Scientist: The target is a glutaredoxin family protein from Micrococcaceae, possibly just one domain: MTASVLEAPANTSAGSDFTLEIYSKPACVQCGAAHRKARKNGIVFVDARLHEDNELNQEAVRELGISLGVASAPLCIIRAADGTITDSWGGFNPGKMDEWADRLPMTPEAAAKKAAEIAAASTELLAA

The starting binder is a nanobody, numbered sequentially along its chain: EVQLVESGGGLVQAGGSLRLSCVASGIILNPFSVAWYRQPPGNERDWVATIFVDTTYYADSVKGRFTVSRDNAKNTLYLQMNSLEPEDTATYYCWDSLRNIWGQGTLVTVSS

The two are predicted to dock like this:
Amino acid sequence: MTASVLEAPANTSAGSDFTLEIYSKPACVQCGAAHRKARKNGIVFVDARLHEDNELNQEAVRELGISLGVASAPLCIIRAADGTITDSWGGFNPGKMDEWADRLPMTPEAAAKKAAEIAAASTELLAA
Amino acid sequence: EVQLVESGGGLVQAGGSLRLSCVASGIILNPFSVAWYRQPPGNERDWVATIFVDTTYYADSVKGRFTVSRDNAKNTLYLQMNSLEPEDTATYYCWDSLRNIWGQGTLVTVSS
């Protein structure tokens, strides 16, 4: 399916401007699993390691988790570009990560790999 | 005592520049998501810019003219505003999205 883009200016960033924040703690197996899943899929995320923050930020994250009904580490938060929370979950949740993957920024390496795969597929069609 | 204090607002002619500061006290600013909003006279608050660690986002109306930055050592968020237009006239607020805390605001007036 070919999408018609009437105007795609360089300053149009709002449509894909979600971010993933992963608030993790030391010795946390589910935190490691979440990081590994995000990295494997080329998802850009904020790696917020609570043991490296001061006590006021650790308390704020705990209170935020309570208000969102999240009981387990890591606390994962999707924010819109304006900073508002769009979704949240706790623990390792690959279903949630997959749900958001297409709407999150890709690492430069993952984006370049995907572009190269598309170009190669197009070249193969032409050469046939 | 927990508060965010904006400063740097004032009267400026169109085309001019201002730099706003937001200093936090009694808390550490959210190291991962802090934002600038503005409220034009008689209107709702509009999002202006957000900084997520090293990634910045801007509303379309300010992109290319405004730059948000942060100095964690000074617990301060900045908004550099260039090429100001009368439509930028507003009270500017900083927001700590982790704690849902707003500053009291600083007024920017851009004359034509």
């Amino acid at each position: 399916m070919t999408a018609s883009v009437l105007e795609a200016p360089a300053n149009t960033s709002a449509g894909s401007d979600f971010t993933l924040e992963i608030y993790s703690k030391p010795a946390c197996v589910q935190c490691g699993a979440a990081h590994r899943k995000a990295r494997k899929n080329g998802i850009v995320f904020v790696d917020a390691r609570l043991h490296e923050d001061n006590e006021l930020n650790q308390e704020a994250v705990r209170e935020l988790g309570i208000s969102l009904g999240v009981a387990s580490a890591p606390l994962c938060i999707i924010r819109a570009a304006d900073g508002t929370i769009t979704d949240s979950w706790g623990g390792f949740n690959p279903g949630k990560m997959d749900e958001w993957a297409d709407r999150l920024p890709m690492t430069p390496e993952a984006a370049a790999k995907k572009a190269a795969e598309i170009a190669a597929a197009s070249t193969e069609l032409l050469a046939a | 005592e927990v508060q965010l204090v904006e400063s740097g607002g004032g009267l400026v002619q169109a085309g001019g520049s201002l730099r706003l500061s937001c200093v936090a006290s009694g808390i550490i600013l959210n190291p991962f998501s802090v934002a600038w909003y503005r409220q034009p006279p008689g209107n709702e608050r509009d999002w202006v810019a957000t900084i997520f660690v090293d990634t910045t986002y801007y509303a379309d109306s300010v992109k290319g003219r405004f730059t948000v930055s942060r100095d964690n050592a000074k617990n301060t968020l900045y908004l550099q505003m260039n090429s100001l237009e009368p439509e930028d006239t507003a009270t500017y607020y900083c927001w700590d999205s982790l704690r849902n805390i707003w500053g009291q605001g600083t007024l920017v007036t851009v004359s034509s």

Where does it sit?

Colleague: Across the target's strand residues Thr19, Tyr23, Val46 and Arg79, the loop around Ala81, and the helix bearing Leu56, Asn57 and Ala60. The binder's CDR3 meets that helix, while its framework residues Tyr37 and Trp47 meet the loop. All structures and binding effects here are computer predictions, not laboratory measurements.

Scientist: What does T55L do in CDR2?

Colleague: It is predicted to bind better and becomes the best design so far. The threonine has no stable partner, whereas leucine rests against target Pro105 in a shifted pose. Added hydrophobic contact may explain the gain, although binder Val53 loses its packing with target Val46.

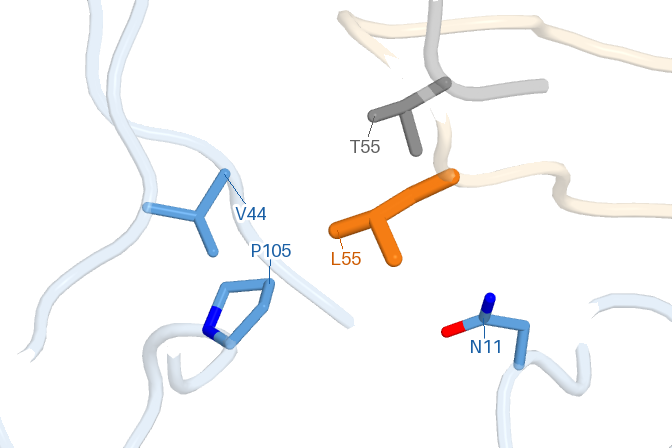
T55L near target Asn11, Val44 and Pro105, with the old side chain gray, the new one orange and target residues blue. In every panel, a dashed line is a polar contact in that particular model; some don't hold up in repeat predictions, and the text doesn't count them.

Scientist: And T56L in CDR2 with L98N in CDR3?

Colleague: That variant underperforms badly in silico. Binder Leu98 lies against the target helix at Asn57, Ala60 and Val61; asparagine instead touches Leu64 and hydrogen-bonds to Arg79 as the pose moves. Binder position 56 loses its faint touch on target Asn11. A polar amide probably suits the largely nonpolar helix patch poorly, but either change could be responsible.

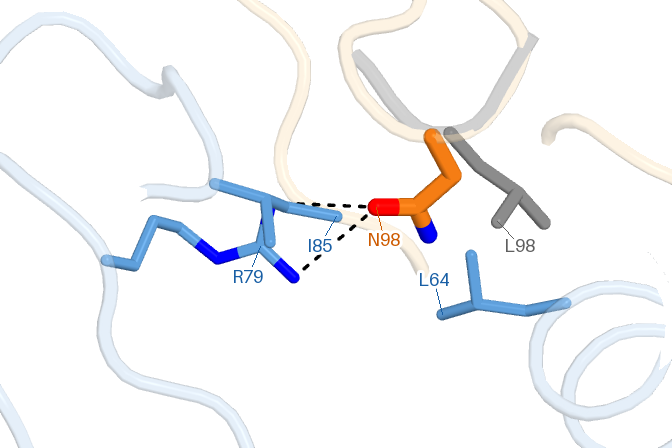
L98N near target Leu64, Arg79 and Ile85, with the old binder superimposed on the new pose.

Scientist: What about two tyrosines, G26Y in CDR1 and T56Y in CDR2?

Colleague: They are predicted to be harmless but bring no gain, so neither is kept. Binder position 26 only grazes target Leu56 either way, and position 56 loses its slight contact with Asn11. The pose shifts, trading one packing contact for another, and neither ring finds a real partner.

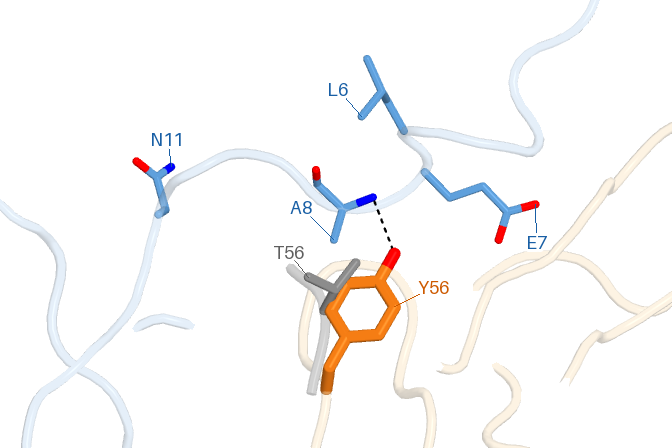
T56Y near target Leu6, Glu7, Ala8 and Asn11.

Scientist: How does I27T fare in CDR1?

Colleague: It is predicted to bind worse. The isoleucine brushes target Leu56, while threonine hydrogen-bonds to target Asn54. The contacts don't explain the loss, though an exposed hydrogen bond may add little when water can supply the same thing.

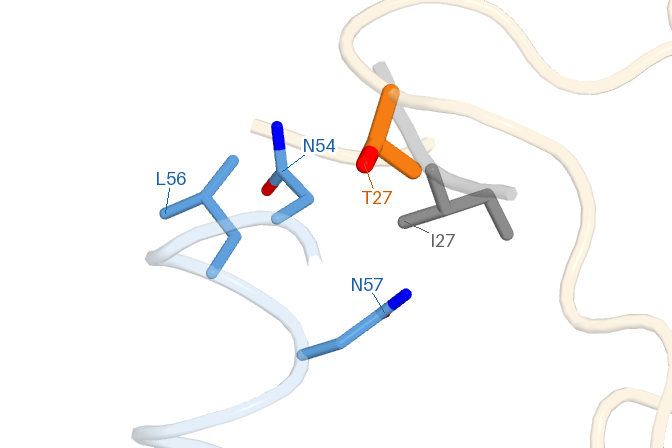
I27T near target Asn54, Leu56 and Asn57.

Scientist: And V53G with Y57R, both in CDR2?

Colleague: The calculation favors the pair, and both join the best design so far. Binder position 53 skims target Val46 before and after. Tyr57 packs against target Asn11, Asp17, Thr19 and Ala81; arginine retains Ala81 and hydrogen-bonds to the Ser16 backbone. Binder Ser33 also gains a hydrogen bond to target Glu21, and binder Phe52 exchanges Val46 for Arg79 and Ala81. The loop may settle better, though the credit can't be divided.

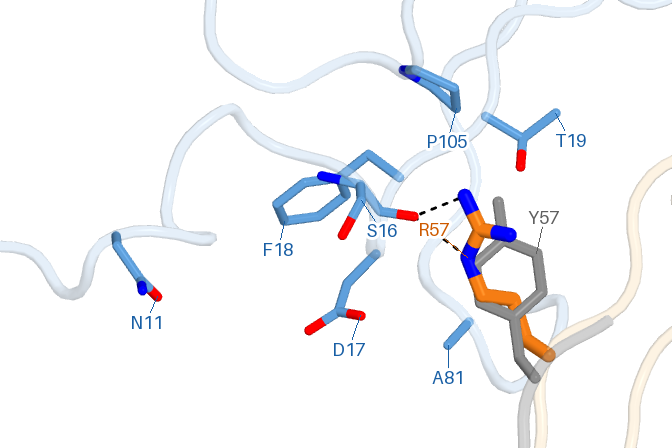
Y57R near target Ser16, Asp17, Thr19 and Ala81.

Scientist: What happens with S33D in CDR1 and G53L in CDR2?

Colleague: They are predicted to be very harmful. No reliable placement emerges, so the new contacts are unknown. Aspartate would put a negative charge where serine bonds to the acidic target Glu21, and leucine adds bulk near target Val46. Repulsion and crowding are both plausible.

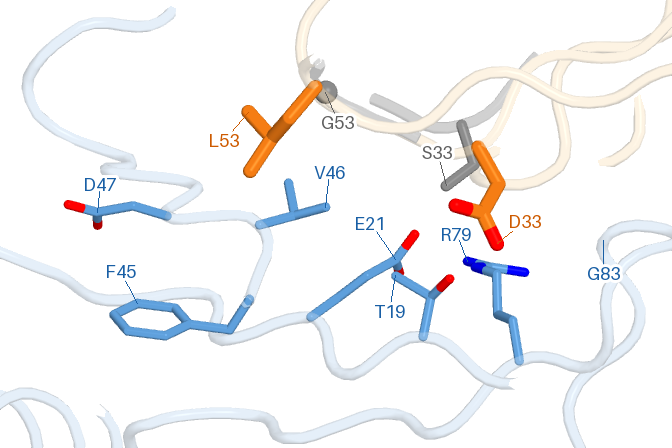
G53L and S33D near target Glu21, Val46 and Arg79, with the variant superimposed on the earlier pose.

Scientist: How about G53T in CDR2 with R99S in CDR3?

Colleague: This variant is predicted to bind much worse. Threonine makes fuller contact with target Val46 than glycine does, but binder Phe52 loses target Ala81. Binder Arg99 hydrogen-bonds to the target's Asn57 and Leu56 backbone and lies against Ala60; serine keeps none of that, presumably being too short.

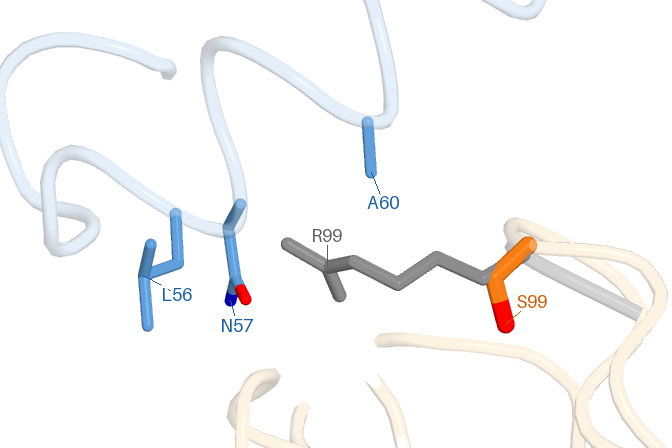
R99S near target Leu56, Asn57 and Ala60.

Scientist: And I27L with S33R in CDR1?

Colleague: The calculation strongly disfavors them. Binder position 27 stays in glancing contact with target Asn57. Arginine replaces serine's hydrogen bond to target Glu21 with packing against Glu21 and Tyr23, plus a bond to Tyr23. Meanwhile binder Phe32 loses Tyr23 and binder Phe52 loses Ala81, suggesting that the long side chain displaces its neighbours despite a charge that suits glutamate.

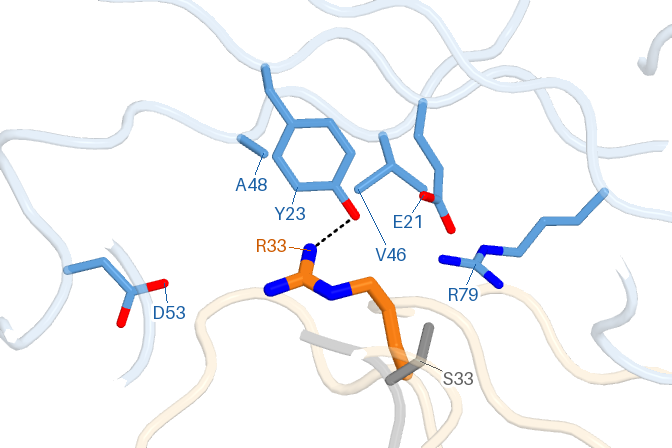
S33R near target Glu21, Tyr23 and Arg79.

Scientist: What does R99K do alone?

Colleague: It is predicted to be harmless, with no advantage, so arginine stays. Lysine gives up the hydrogen bonds to target Leu56 and Asn57 and only grazes Ala60, while binder Arg57 gains a salt bridge to target Asp17. Either that compensates, or length and positive charge matter more here than those particular bonds.

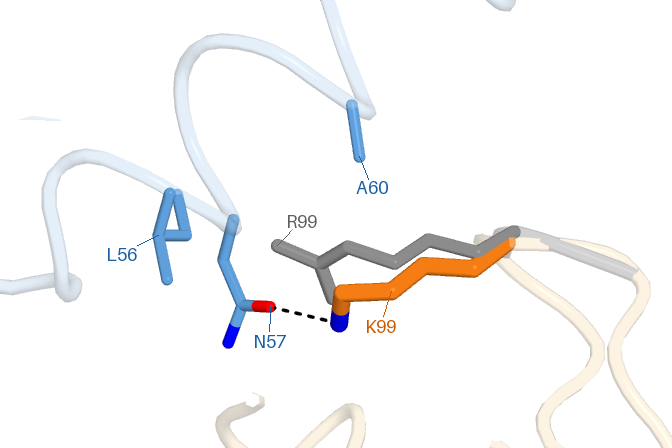
R99K near target Leu56, Asn57 and Ala60.

Scientist: And S33W alone?

Colleague: It underperforms severely in silico. In place of serine's bond to target Glu21, tryptophan presses against Glu21, Arg79 and Gly83. The pose moves, binder Thr50 loses its bond to the target's Ala81 backbone, and binder Phe52 leaves Arg79 and Ala81 for Val46. With aspartate and arginine also appearing in poorly rated variants, this position seems to need something small.

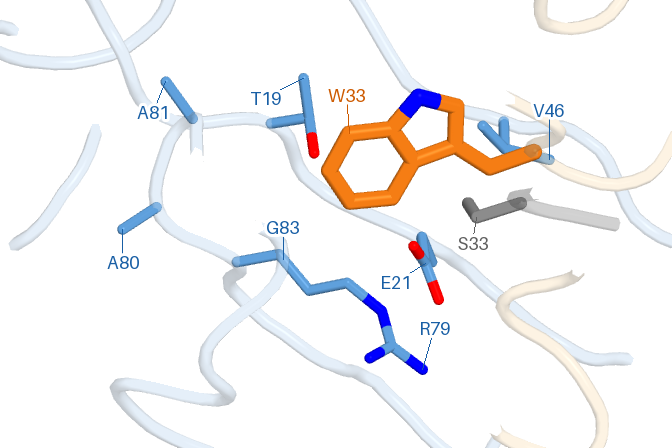
S33W near target Glu21, Arg79, Ala81 and Gly83.

Scientist: What about S97Y in CDR3?

Colleague: It is predicted to bind far worse. Serine hydrogen-bonds to target Arg79; tyrosine packs against Arg79, Asp82 and Gly83 and bonds to the backbone of the latter two. But the binder shifts, separating its Phe52 from target Gly83 and breaking its Arg57 bond to target Ser16. The ring's local gains seem to cost the wider fit.

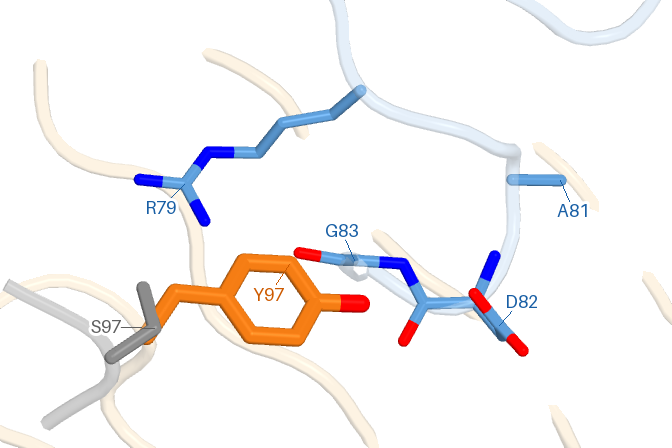
S97Y near target Arg79, Ala81, Asp82 and Gly83.

Scientist: And F32Y in CDR1 with R57Y in CDR2?

Colleague: The calculation is about neutral on them, and neither is kept. The ring at binder position 32 retains target Tyr23 and swaps Asn57 for Ala48. Tyrosine at 57 retains target Ala81 but drops the Ser16 bond, and binder Ser33 loses its bond to Glu21. Neither bond looks indispensable.

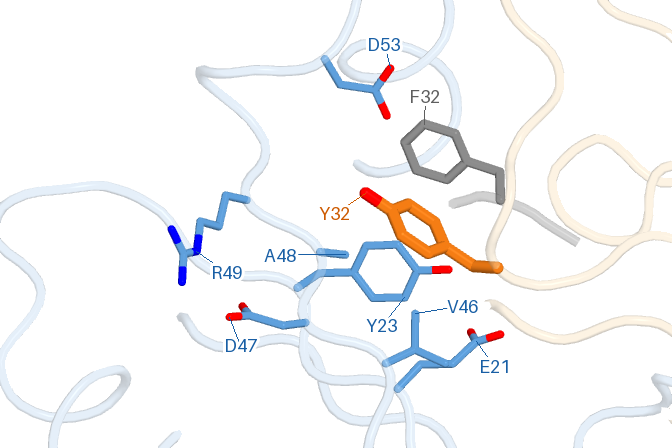
F32Y near target Tyr23, Ala48 and Asp53.

Scientist: How do G26L and I28T fare in CDR1?

Colleague: They outperform the best design so far in silico, and both are carried forward. Where glycine only brushes target Leu56, leucine makes a backbone hydrogen bond with Asn54. Threonine keeps isoleucine's backbone bond with target Asn57 and adds a bond to Asp53, while binder Ile27 now packs against Leu56. A hydroxyl suits this polar patch, although the gain belongs to the pair.

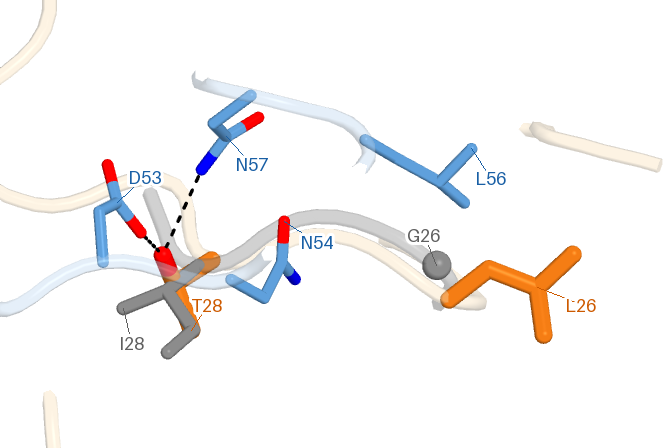
I28T and G26L near target Asp53, Asn54, Leu56 and Asn57.

Scientist: What about T28S in CDR1 with R57Q in CDR2?

Colleague: They are predicted to be very harmful. Serine loses threonine's bonds to target Asp53 and Asn57, and glutamine keeps target Ala81 but loses Ser16. The pose shifts, and binder Leu55 comes off target Val44, which it otherwise rests against. A hydroxyl alone may be insufficient at 28; threonine's branch could help orient it.

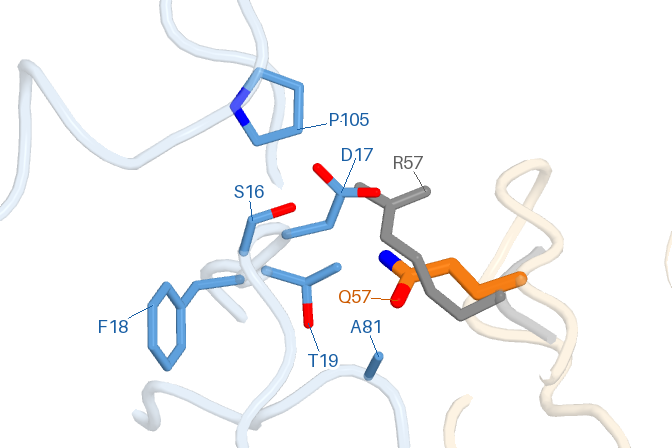
R57Q near target Ser16, Asp17, Thr19 and Ala81.

Scientist: And T28I with R57Y?

Colleague: That variant is predicted to bind worse. Isoleucine loses the bonds to target Asp53 and Asn57, and neighbouring binder residues Ile27 and Phe32 lose packing. Tyrosine trades target Ser16 for a bond to Thr19 and packs against Asp17 and Ala81. Since R57Y is tolerated alongside F32Y, position 28 is the likelier cause.

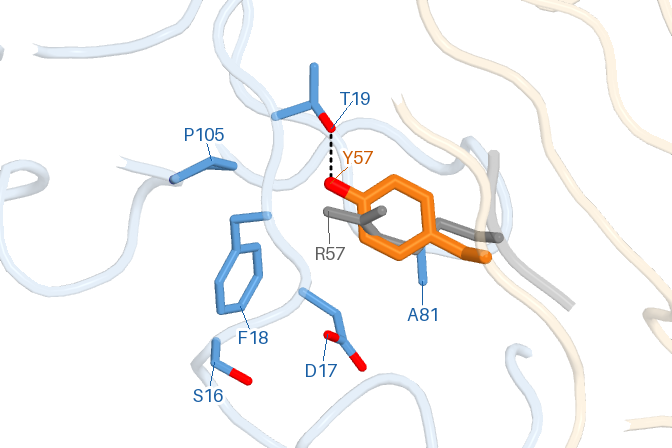
R57Y near target Ser16, Asp17, Thr19 and Ala81.

Scientist: What do P31G in CDR1 and S97I in CDR3 do?

Colleague: The calculation heavily disfavors them. Proline sits against target Val46 and Ala48, which glycine hardly reaches, and binder Leu26 loses its bond with target Asn54. Isoleucine packs against target Gly83, which serine by now only skims. A floppier CDR1 could be responsible, as could bulk at 97, echoing the tyrosine there.

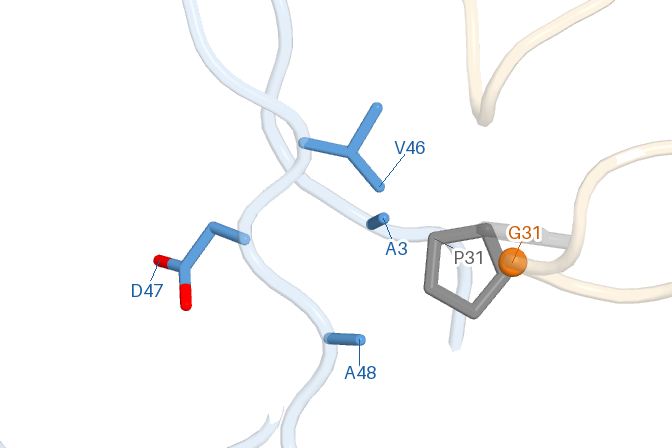
P31G near target Val46, Asp47 and Ala48.

Scientist: And L55F in CDR2 with R99S?

Colleague: They underperform by a wide margin in silico. Phenylalanine meets target Val44 just as leucine does, while serine again abandons arginine's contacts with target Leu56, Asn57 and Ala60. Several CDR1 contacts also disappear. R99S is common to two large predicted losses, making it the main suspect, though it never appears alone.

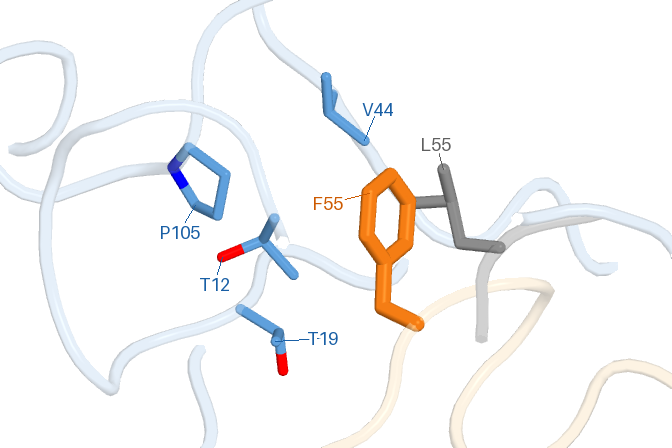
L55F near target Thr19, Val44 and Pro105.

Scientist: What about F52Y in CDR2?

Colleague: It is predicted to bind worse. Phenylalanine packs against target Thr19, Arg79, Ala81 and Gly83. Tyrosine keeps all that packing except Ala81 and adds backbone hydrogen bonds to Ala80, Ala81 and Gly83, yet binder Pro31 and Phe32 lose contacts. Accommodating the hydroxyl may pull CDR1 out of place.

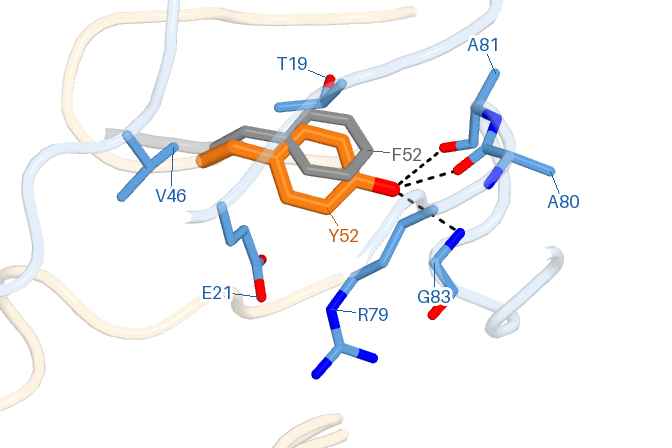
F52Y near target Thr19, Arg79, Ala80, Ala81 and Gly83.

Scientist: Which design is best overall?

Colleague: The one carrying G26L, I28T, V53G, T55L and Y57R. It is predicted to bind far better than the start, with a confidently modelled interface.

Its sequence is: EVQLVESGGGLVQAGGSLRLSCVASLITLNPFSVAWYRQPPGNERDWVATIFGDLTRYADSVKGRFTVSRDNAKNTLYLQMNSLEPEDTATYYCWDSLRNIWGQGTLVTVSS

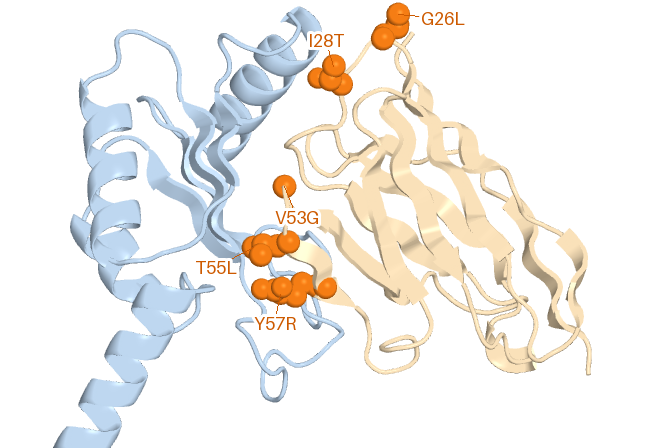
The final complex, with the target pale blue, the binder pale orange and side chains differing from the start as orange spheres.

Scientist: So what does this target want from a binder?

Colleague: The predictions favor phenylalanine at binder position 52, against the target's Thr19 and Ala81 region, and leucine at 55, beside Val44. At the target helix, they favor binder Leu98 and a long, positive residue at 99. In CDR1, they favor Leu26, Ile27 and Thr28 along the target's Asp53 to Asn57 stretch, with Pro31 and an aromatic ring at 32 near Val46 and Tyr23. Glycine at 53 with arginine at 57 is favored as a pair, though tyrosine can be tolerated at 57. Several of these preferences rest on paired changes. Binder Tyr37, Trp47, Thr50 and Trp95 hold the target's Ala81 loop, but are never varied.

The calculations argue against bulk at binder positions 33 and 97, a hydroxyl on the ring at 52, threonine at 27 and, probably, a short residue at 99. Extra hydrogen bonds offer little predicted benefit when they disturb the surrounding packing.